The starting design is a 120-residue nanobody (VHH) modelled against a glyoxalase/bleomycin resistance/dioxygenase family protein from Myxococcia.

Target sequence: MTTGRVATLTFTKLVVDDLDAMCDYYCAVFGLHPGTRERFDDGVGGEPIEEVALVAKPEDLFGSISLMKFESRPPPRPDEVILGFTTPDLPALLDRVRRFGGAPLGKVKDIPLHGIRVAFARDPEGHLCELVELQA

Starting nanobody: EVQLVESGGGLVQPGGSLRLSCAASGFDFDYYFMAWFRQAPGKEREFVAESLDEPYQYYGASVVGRFTMSRDDSKNTVYLQMNSLRAEDTAVYYCAAREFGSGPDSYDYWGQGTLVTVSS

Predicted starting complex, target first:
Amino acid sequence: MTTGRVATLTFTKLVVDDLDAMCDYYCAVFGLHPGTRERFDDGVGGEPIEEVALVAKPEDLFGSISLMKFESRPPPRPDEVILGFTTPDLPALLDRVRRFGGAPLGKVKDIPLHGIRVAFARDPEGHLCELVELQA
Amino acid sequence: EVQLVESGGGLVQPGGSLRLSCAASGFDFDYYFMAWFRQAPGKEREFVAESLDEPYQYYGASVVGRFTMSRDDSKNTVYLQMNSLRAEDTAVYYCAAREFGSGPDSYDYWGQGTLVTVSS
């Protein structure tokens, strides 16, 4: 029996308004790099879109996240999906969040039982991110 | 007035090394991506490397593993250490800058370039 027959979650698309600024934010804050930037006149449901994959390594074909802009309408409300990132240094990551236009939300929560620290932050367009430090 | 001034180009044998410098003035270095591009004769300009700050560097596929970009924010200067040079690395190397938030294809400021020749 093959356990991989159902499906595999491979990537998530974040819908944004300002593709350039948000691309720079996610790359600068989370160490991602822009891949191919593509425009599709007949993208989602026949609506034009522009998108860019954000990759961890230059050779990756798929990013864990892509940024997508609908050219003919605003992005939906945030908070329907929360992106999670892990980091070796949560205080340093929160400093980058603040520096590049995001905002930490609430306090850092220490969860010693699981060896992690957790914080939340909003990106410049209000999308919520969960940031997790694994304590070794 | 924004100015970018490259230096350190020259003639080097294959397998050799060079270090390029780019001195920047006229802007707050802290919120700019600094980058190196190169253009060989008869070819389109090619992205080489970029850096926003000490933690962030990104390299073109043709140079990753051989070139290292660094920056000294106290001197408003970026460097490109080029190791294991090959004939195909021969080009004019340009320093470039773009403001954070402009997007990856929006380099607005350019130096005049410094020539690197890799020849035996």

Residues are numbered sequentially along each chain, not by an antibody scheme. All structures and binding effects here come from computation rather than measurement.

The nanobody sits across two target helices and neighbouring loops. Its CDR3 wraps around target D24: R98 forms a salt bridge, and the backbone of G101, S102 and G103 supplies hydrogen bonds. Binder F100 rests against target D24, Y25 and F100 (both chains have an F100), and binder P104 against target C23 and P34.

In CDR1, D30 pairs with target R99, Y31 leans on that arginine, and F33 lies against target D24. In CDR2, L52 meets target A28 and F100, D53 bridges target R96 and R99, and P55 touches R96. Binder Y56 and Y58 flank target H33, also reaching target C27 and P58, respectively.

Each variant is compared with its parent, the best design so far.

## Variant 1: Y31W/F33Y/G101A

Y31W/F33Y/G101A, compared with the parent, is predicted to reduce affinity. The parent uses these positions to contact target R99 and D24, but the variant has no reliable pose. All three substitutions add bulk, so crowding is plausible, though none can be singled out. The parent stays.

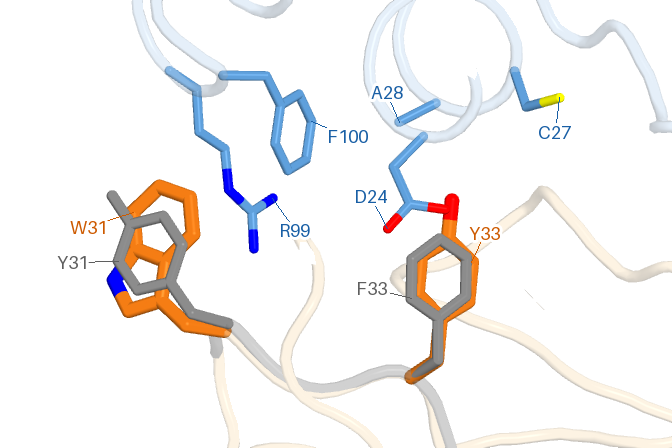
Y31W and F33Y overlaid on the parent's pose near target D24, R99 and F100, with old side chains gray, new ones orange and target residues blue. Here and below, any dashes link polar atoms that lie close in one sampled model; the text follows the consensus of the predictions, so the two can differ.

## Variant 2: G101E

Relative to the parent, G101E makes the nanobody a poorer predicted binder. The glycine backbone hydrogen-bonds to target D24, and glutamate would bring both bulk and a like charge beside that aspartate. This may explain why no convincing pose emerges. Glycine stays.

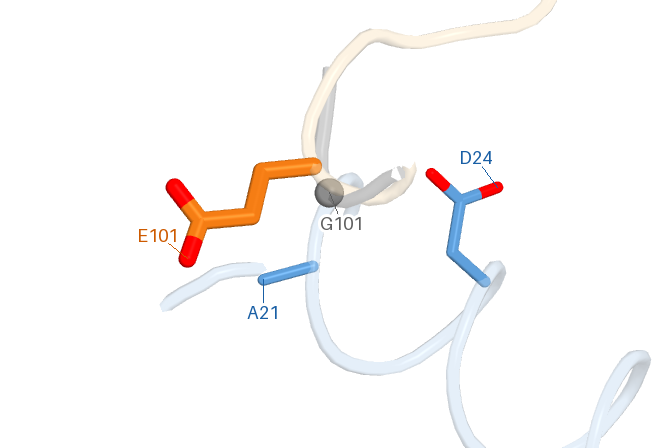
G101E overlaid on the parent's pose beside target A21 and D24.

## Variant 3: R98N/G103Y

When R98N/G103Y is applied, binding is expected to weaken. Asparagine cannot reproduce the salt bridge to target D24, and tyrosine may distort the turn whose backbone binds the same residue. Without a dependable pose, either explanation remains possible. Neither substitution is kept.

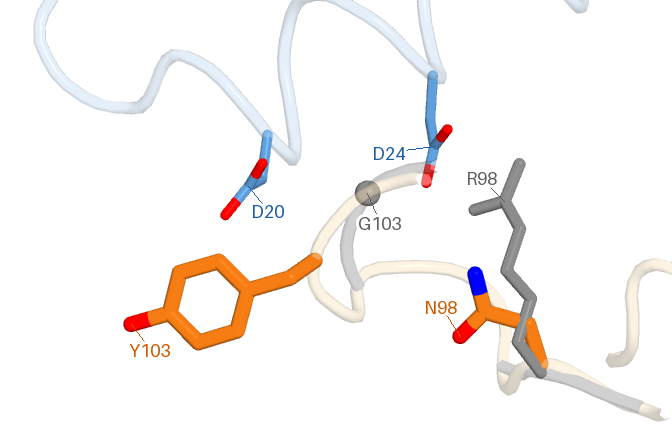
R98N/G103Y overlaid on the parent's pose near target D20 and D24.

## Variant 4: P55A/G101A

If we introduce P55A/G101A, we see roughly steady predicted binding, but in a different pose. Instead of contacting target R96 and D24, A55 grazes target R122 and A101 brushes target I82 and L128. The tie therefore does not show that the original site tolerates alanine, and the parent stays.

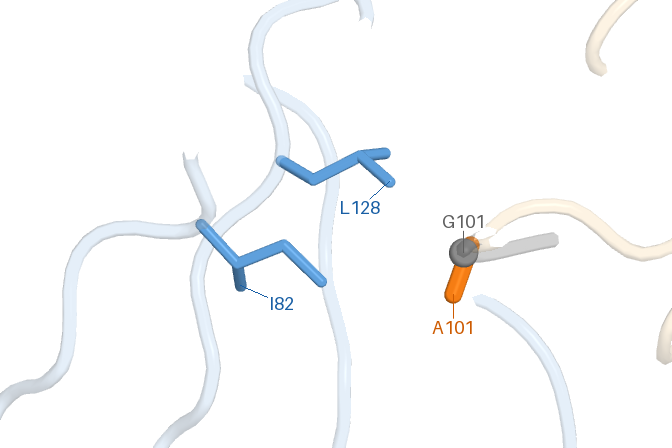
G101A near target I82 and L128, with the parent overlaid on the new pose.

## Variant 5: F33I/L52M

The prediction for F33I/L52M is affinity-reducing. In the parent, F33 covers target D24 and L52 fits against target A28 and F100; the variant's placement is uncertain. Both replacements are hydrophobic, which suggests that shape matters for at least one position. Both are dropped.

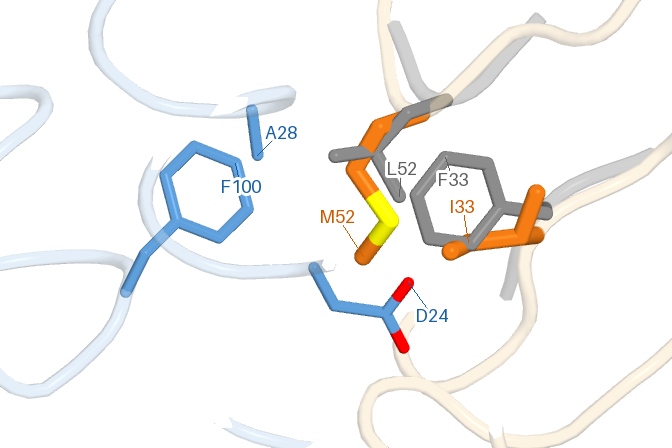
F33I/L52M with target D24, A28 and F100.

## Variant 6: Y31F/F100L/S102P

Y31F/F100L/S102P modifies the binder, and its predicted affinity falls. No trustworthy pose results. Leucine removes the ring that lies against target D24, Y25 and F100, proline lacks a backbone NH to offer D24, and phenylalanine drops a hydroxyl near target R99. Their effects cannot be separated here, and the parent stays.

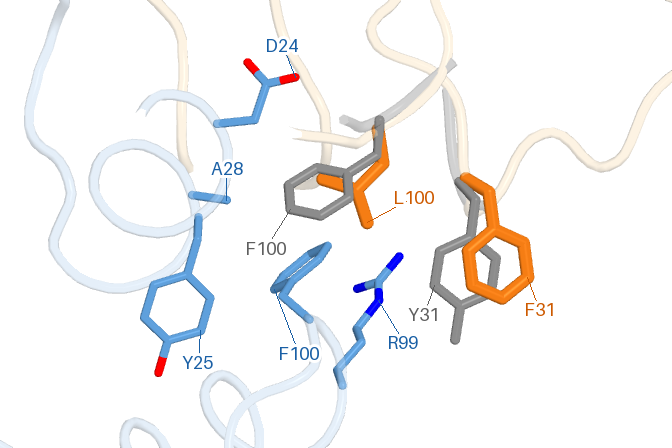
Y31F and F100L overlaid on the parent's pose near target D24, Y25, R99 and F100.

## Variant 7: Y31F

Y31F alone is predicted to enhance affinity. The ring keeps its contact with target R99 and now reaches target F100, while binder Y56 gains contact with target A28. Losing the hydroxyl probably suits this partly nonpolar patch, and the result points to F100L or S102P as the trouble in variant 6. This becomes the parent.

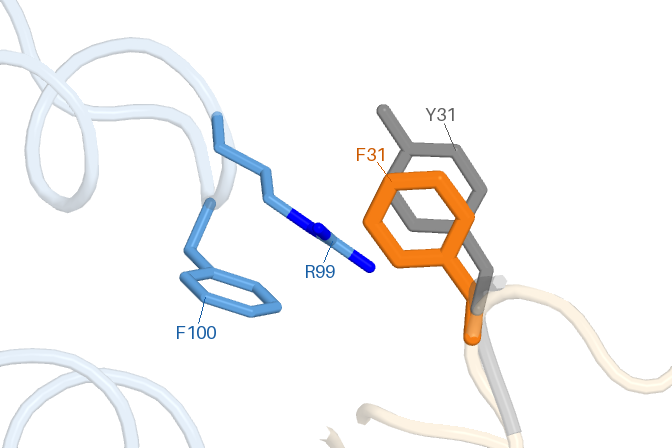
Y31F beside target R99 and F100.

## Variant 8: Q57I/Y58N

Relative to the parent, Q57I/Y58N makes the nanobody a far better predicted binder. Position 57 only skims target H33, before and after. N58 gives up the tyrosine's contact with target P58 but stays against H33 and adds a hydrogen bond to it. That bond is a likely contributor, although the substitutions are not separated. Both are carried forward.

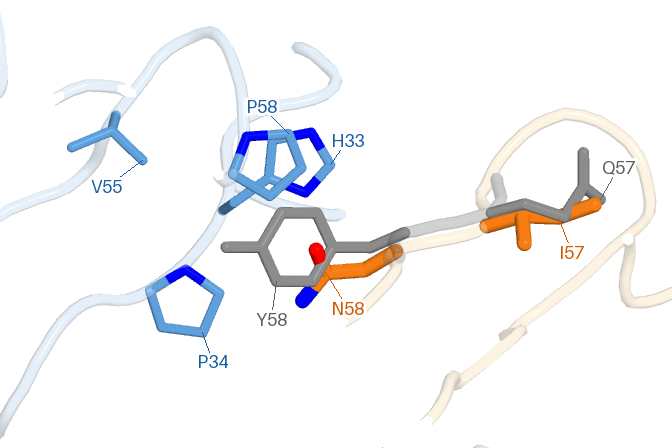
Q57I/Y58N with target H33, P34 and P58.

## Variant 9: G101N

When G101N is applied, modelled binding weakens sharply. The backbone bond to target D24 can no longer be assessed, because the variant finds no credible pose. Asparagine is neutral, so charge repulsion cannot be the whole story at this position; limited room or a need for glycine's flexibility seems likelier. Glycine stays.

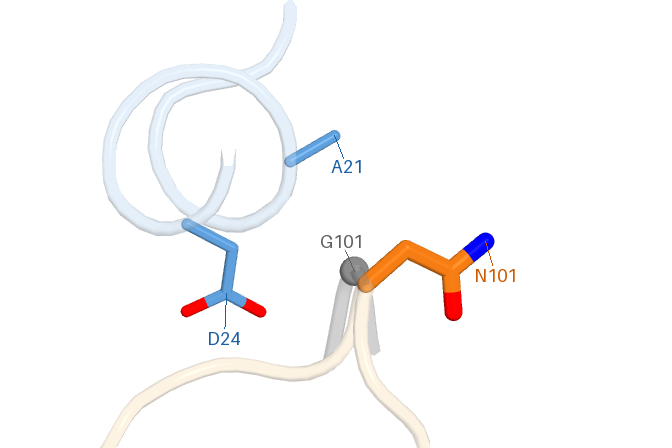
G101N overlaid on the parent's pose beside target A21 and D24.

## Variant 10: L52N/F100E

If we introduce L52N/F100E, we see much looser predicted binding, with no reliable pose. Both original side chains press against target F100, with L52 also covering target A28. Polar replacements probably suit that hydrophobic surface poorly, and the glutamate would sit near negatively charged target D24. The parent stays.

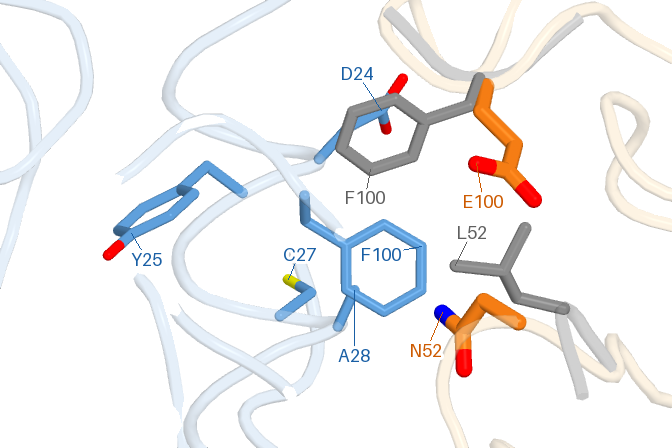
L52N/F100E overlaid on the parent's pose near target D24, Y25, A28 and F100.

## Variant 11: E54S/P55E/S106N

The prediction for E54S/P55E/S106N is affinity-enhancing. Position 54 has no consistent contact either way, E55 lies against target R96 as the proline does, and N106 newly grazes target D20. Shifting a negative charge toward the arginine may help, but no new salt bridge appears and the contacts do not clearly explain the gain. All three enter the parent.

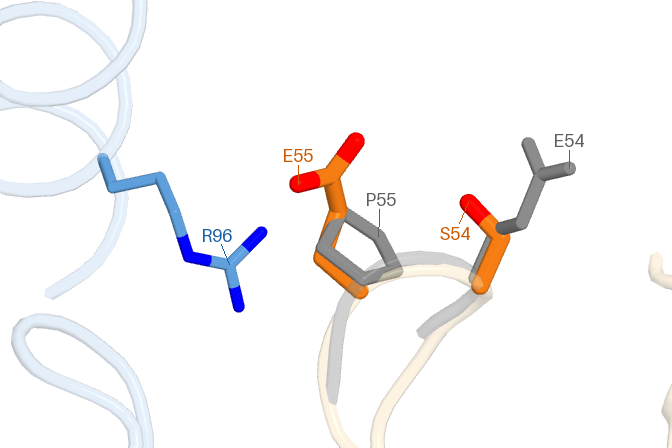
E54S and P55E near target R96.

## Variant 12: F33L/D53Q

With F33L/D53Q, predicted affinity falls steeply. L33 loses contact with target D24, and neutral Q53 trades salt bridges to target R96 and R99 for a hydrogen bond to R99. Binder F31 also leaves target R99 and F100, and L52 leaves target A28. Binder E55 now pairs with R99, and binder Y56 and F100 reach A28, but this apparently does not compensate. The parent stays.

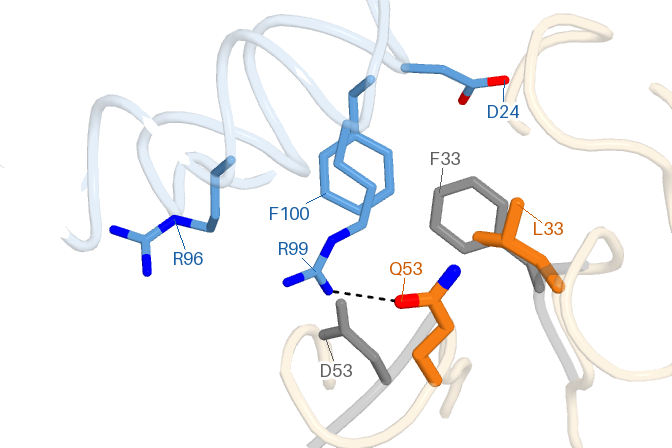
F33L/D53Q with target D24, R96, R99 and F100.

## Variant 13: G101Y

G101Y, compared with the parent, is predicted to reduce affinity greatly. In this parent, G101 hydrogen-bonds to the backbone of target A21 as well as to D24. So close an approach to the helix probably leaves no room for a ring, and the variant cannot be placed with confidence. Glycine stays.

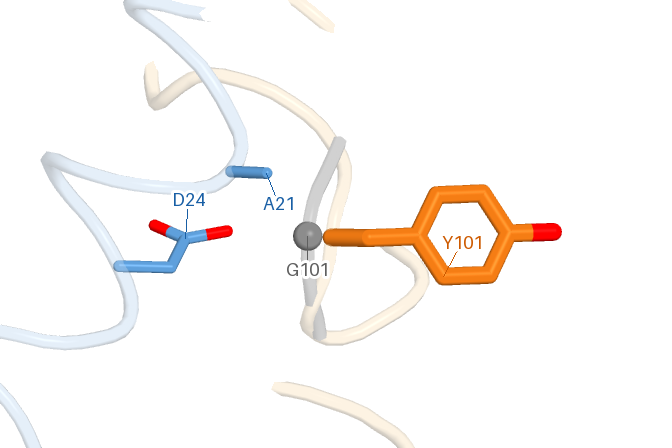
G101Y overlaid on the parent's pose beside target A21 and D24.

## Variant 14: F31Q/Y56L/N58S

Relative to the parent, F31Q/Y56L/N58S makes the nanobody a far poorer predicted binder. Q31 loses the contacts with target R99 and F100. L56 keeps target G31 and gains A28, but gives up C27 and the tyrosine's hydrogen bond to the backbone of target L32. S58 still hydrogen-bonds to target H33, so the two lost aromatics are the likelier causes. None is kept.

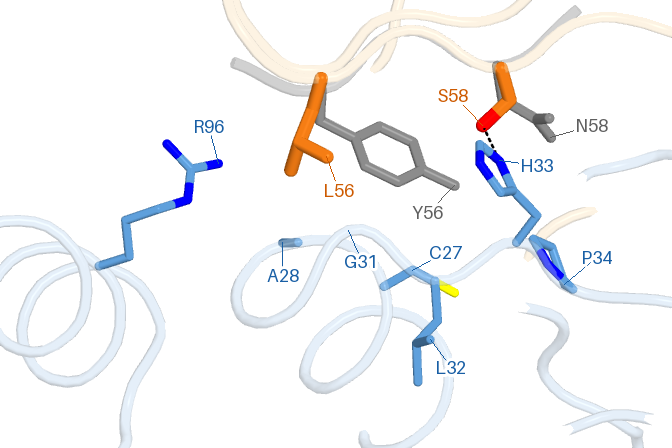
Y56L and N58S with target C27, A28, G31, L32 and H33.

## Variant 15: N58L

When N58L is applied, binding is expected to weaken. Leucine is similar in size to asparagine and still touches target H33, but its side chain cannot hydrogen-bond. This single substitution supports the idea that the polar bond matters, as variant 8 suggests. Asparagine stays.

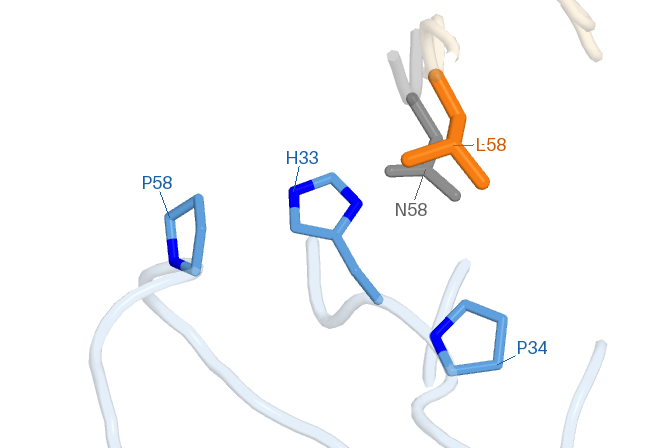
N58L with target H33, P34 and P58.

## Variant 16: Y59V

If we introduce Y59V, we see essentially steady predicted binding. Tyrosine and valine each make only glancing contact with target P58, so this position probably contributes little to the interface. The parent is retained.

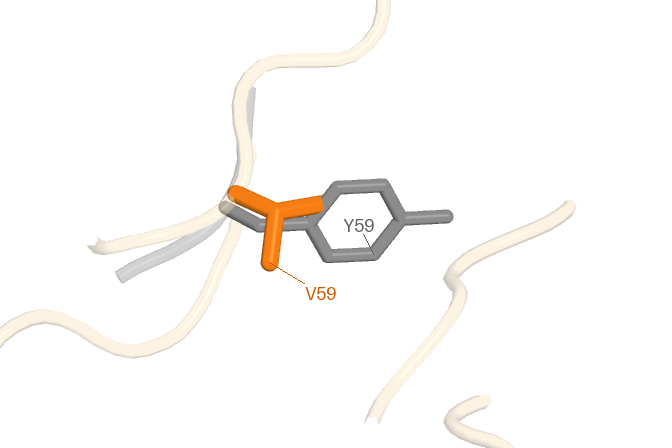
Y59V, with no target residue close enough to be drawn.

## The resulting design and its target

The best design is variant 11, carrying Y31F/E54S/P55E/Q57I/Y58N/S106N. It is predicted to bind far better than the starting nanobody, and its interface is modelled with confidence.

Final nanobody: EVQLVESGGGLVQPGGSLRLSCAASGFDFDFYFMAWFRQAPGKEREFVAESLDSEYINYGASVVGRFTMSRDDSKNTVYLQMNSLRAEDTAVYYCAAREFGSGPDNYDYWGQGTLVTVSS

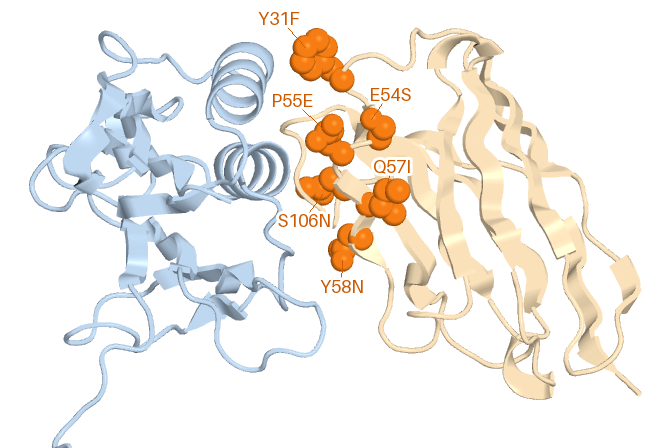
The final complex, with the target pale blue, the binder pale orange and side chains that differ from the start as orange spheres.

Around target D24, the predictions favor a positive charge at binder position 98, a ring at 33, and a compact G101–S102–G103 turn offering backbone hydrogen bonds. Glycine at 101 is the clearest requirement, since no replacement tried yields a reliable pose at this site.

Around target F100, they favor hydrophobic side chains at binder F31, L52 and F100, with an acidic D53 facing target R96 and R99. E55 is accommodated nearby. Along the loop from target G31 to H33, they favor binder Y56, which both packs and hydrogen-bonds, and a small hydrogen-bonding residue such as asparagine at 58. Position 59 appears tolerant.

The predictions argue against any side chain at 101 and a purely nonpolar one at 58. With less certainty, because these changes come in combinations, they also argue against polar residues on the hydrophobic patch, removing the interface rings, and neutralizing binder D53 or R98.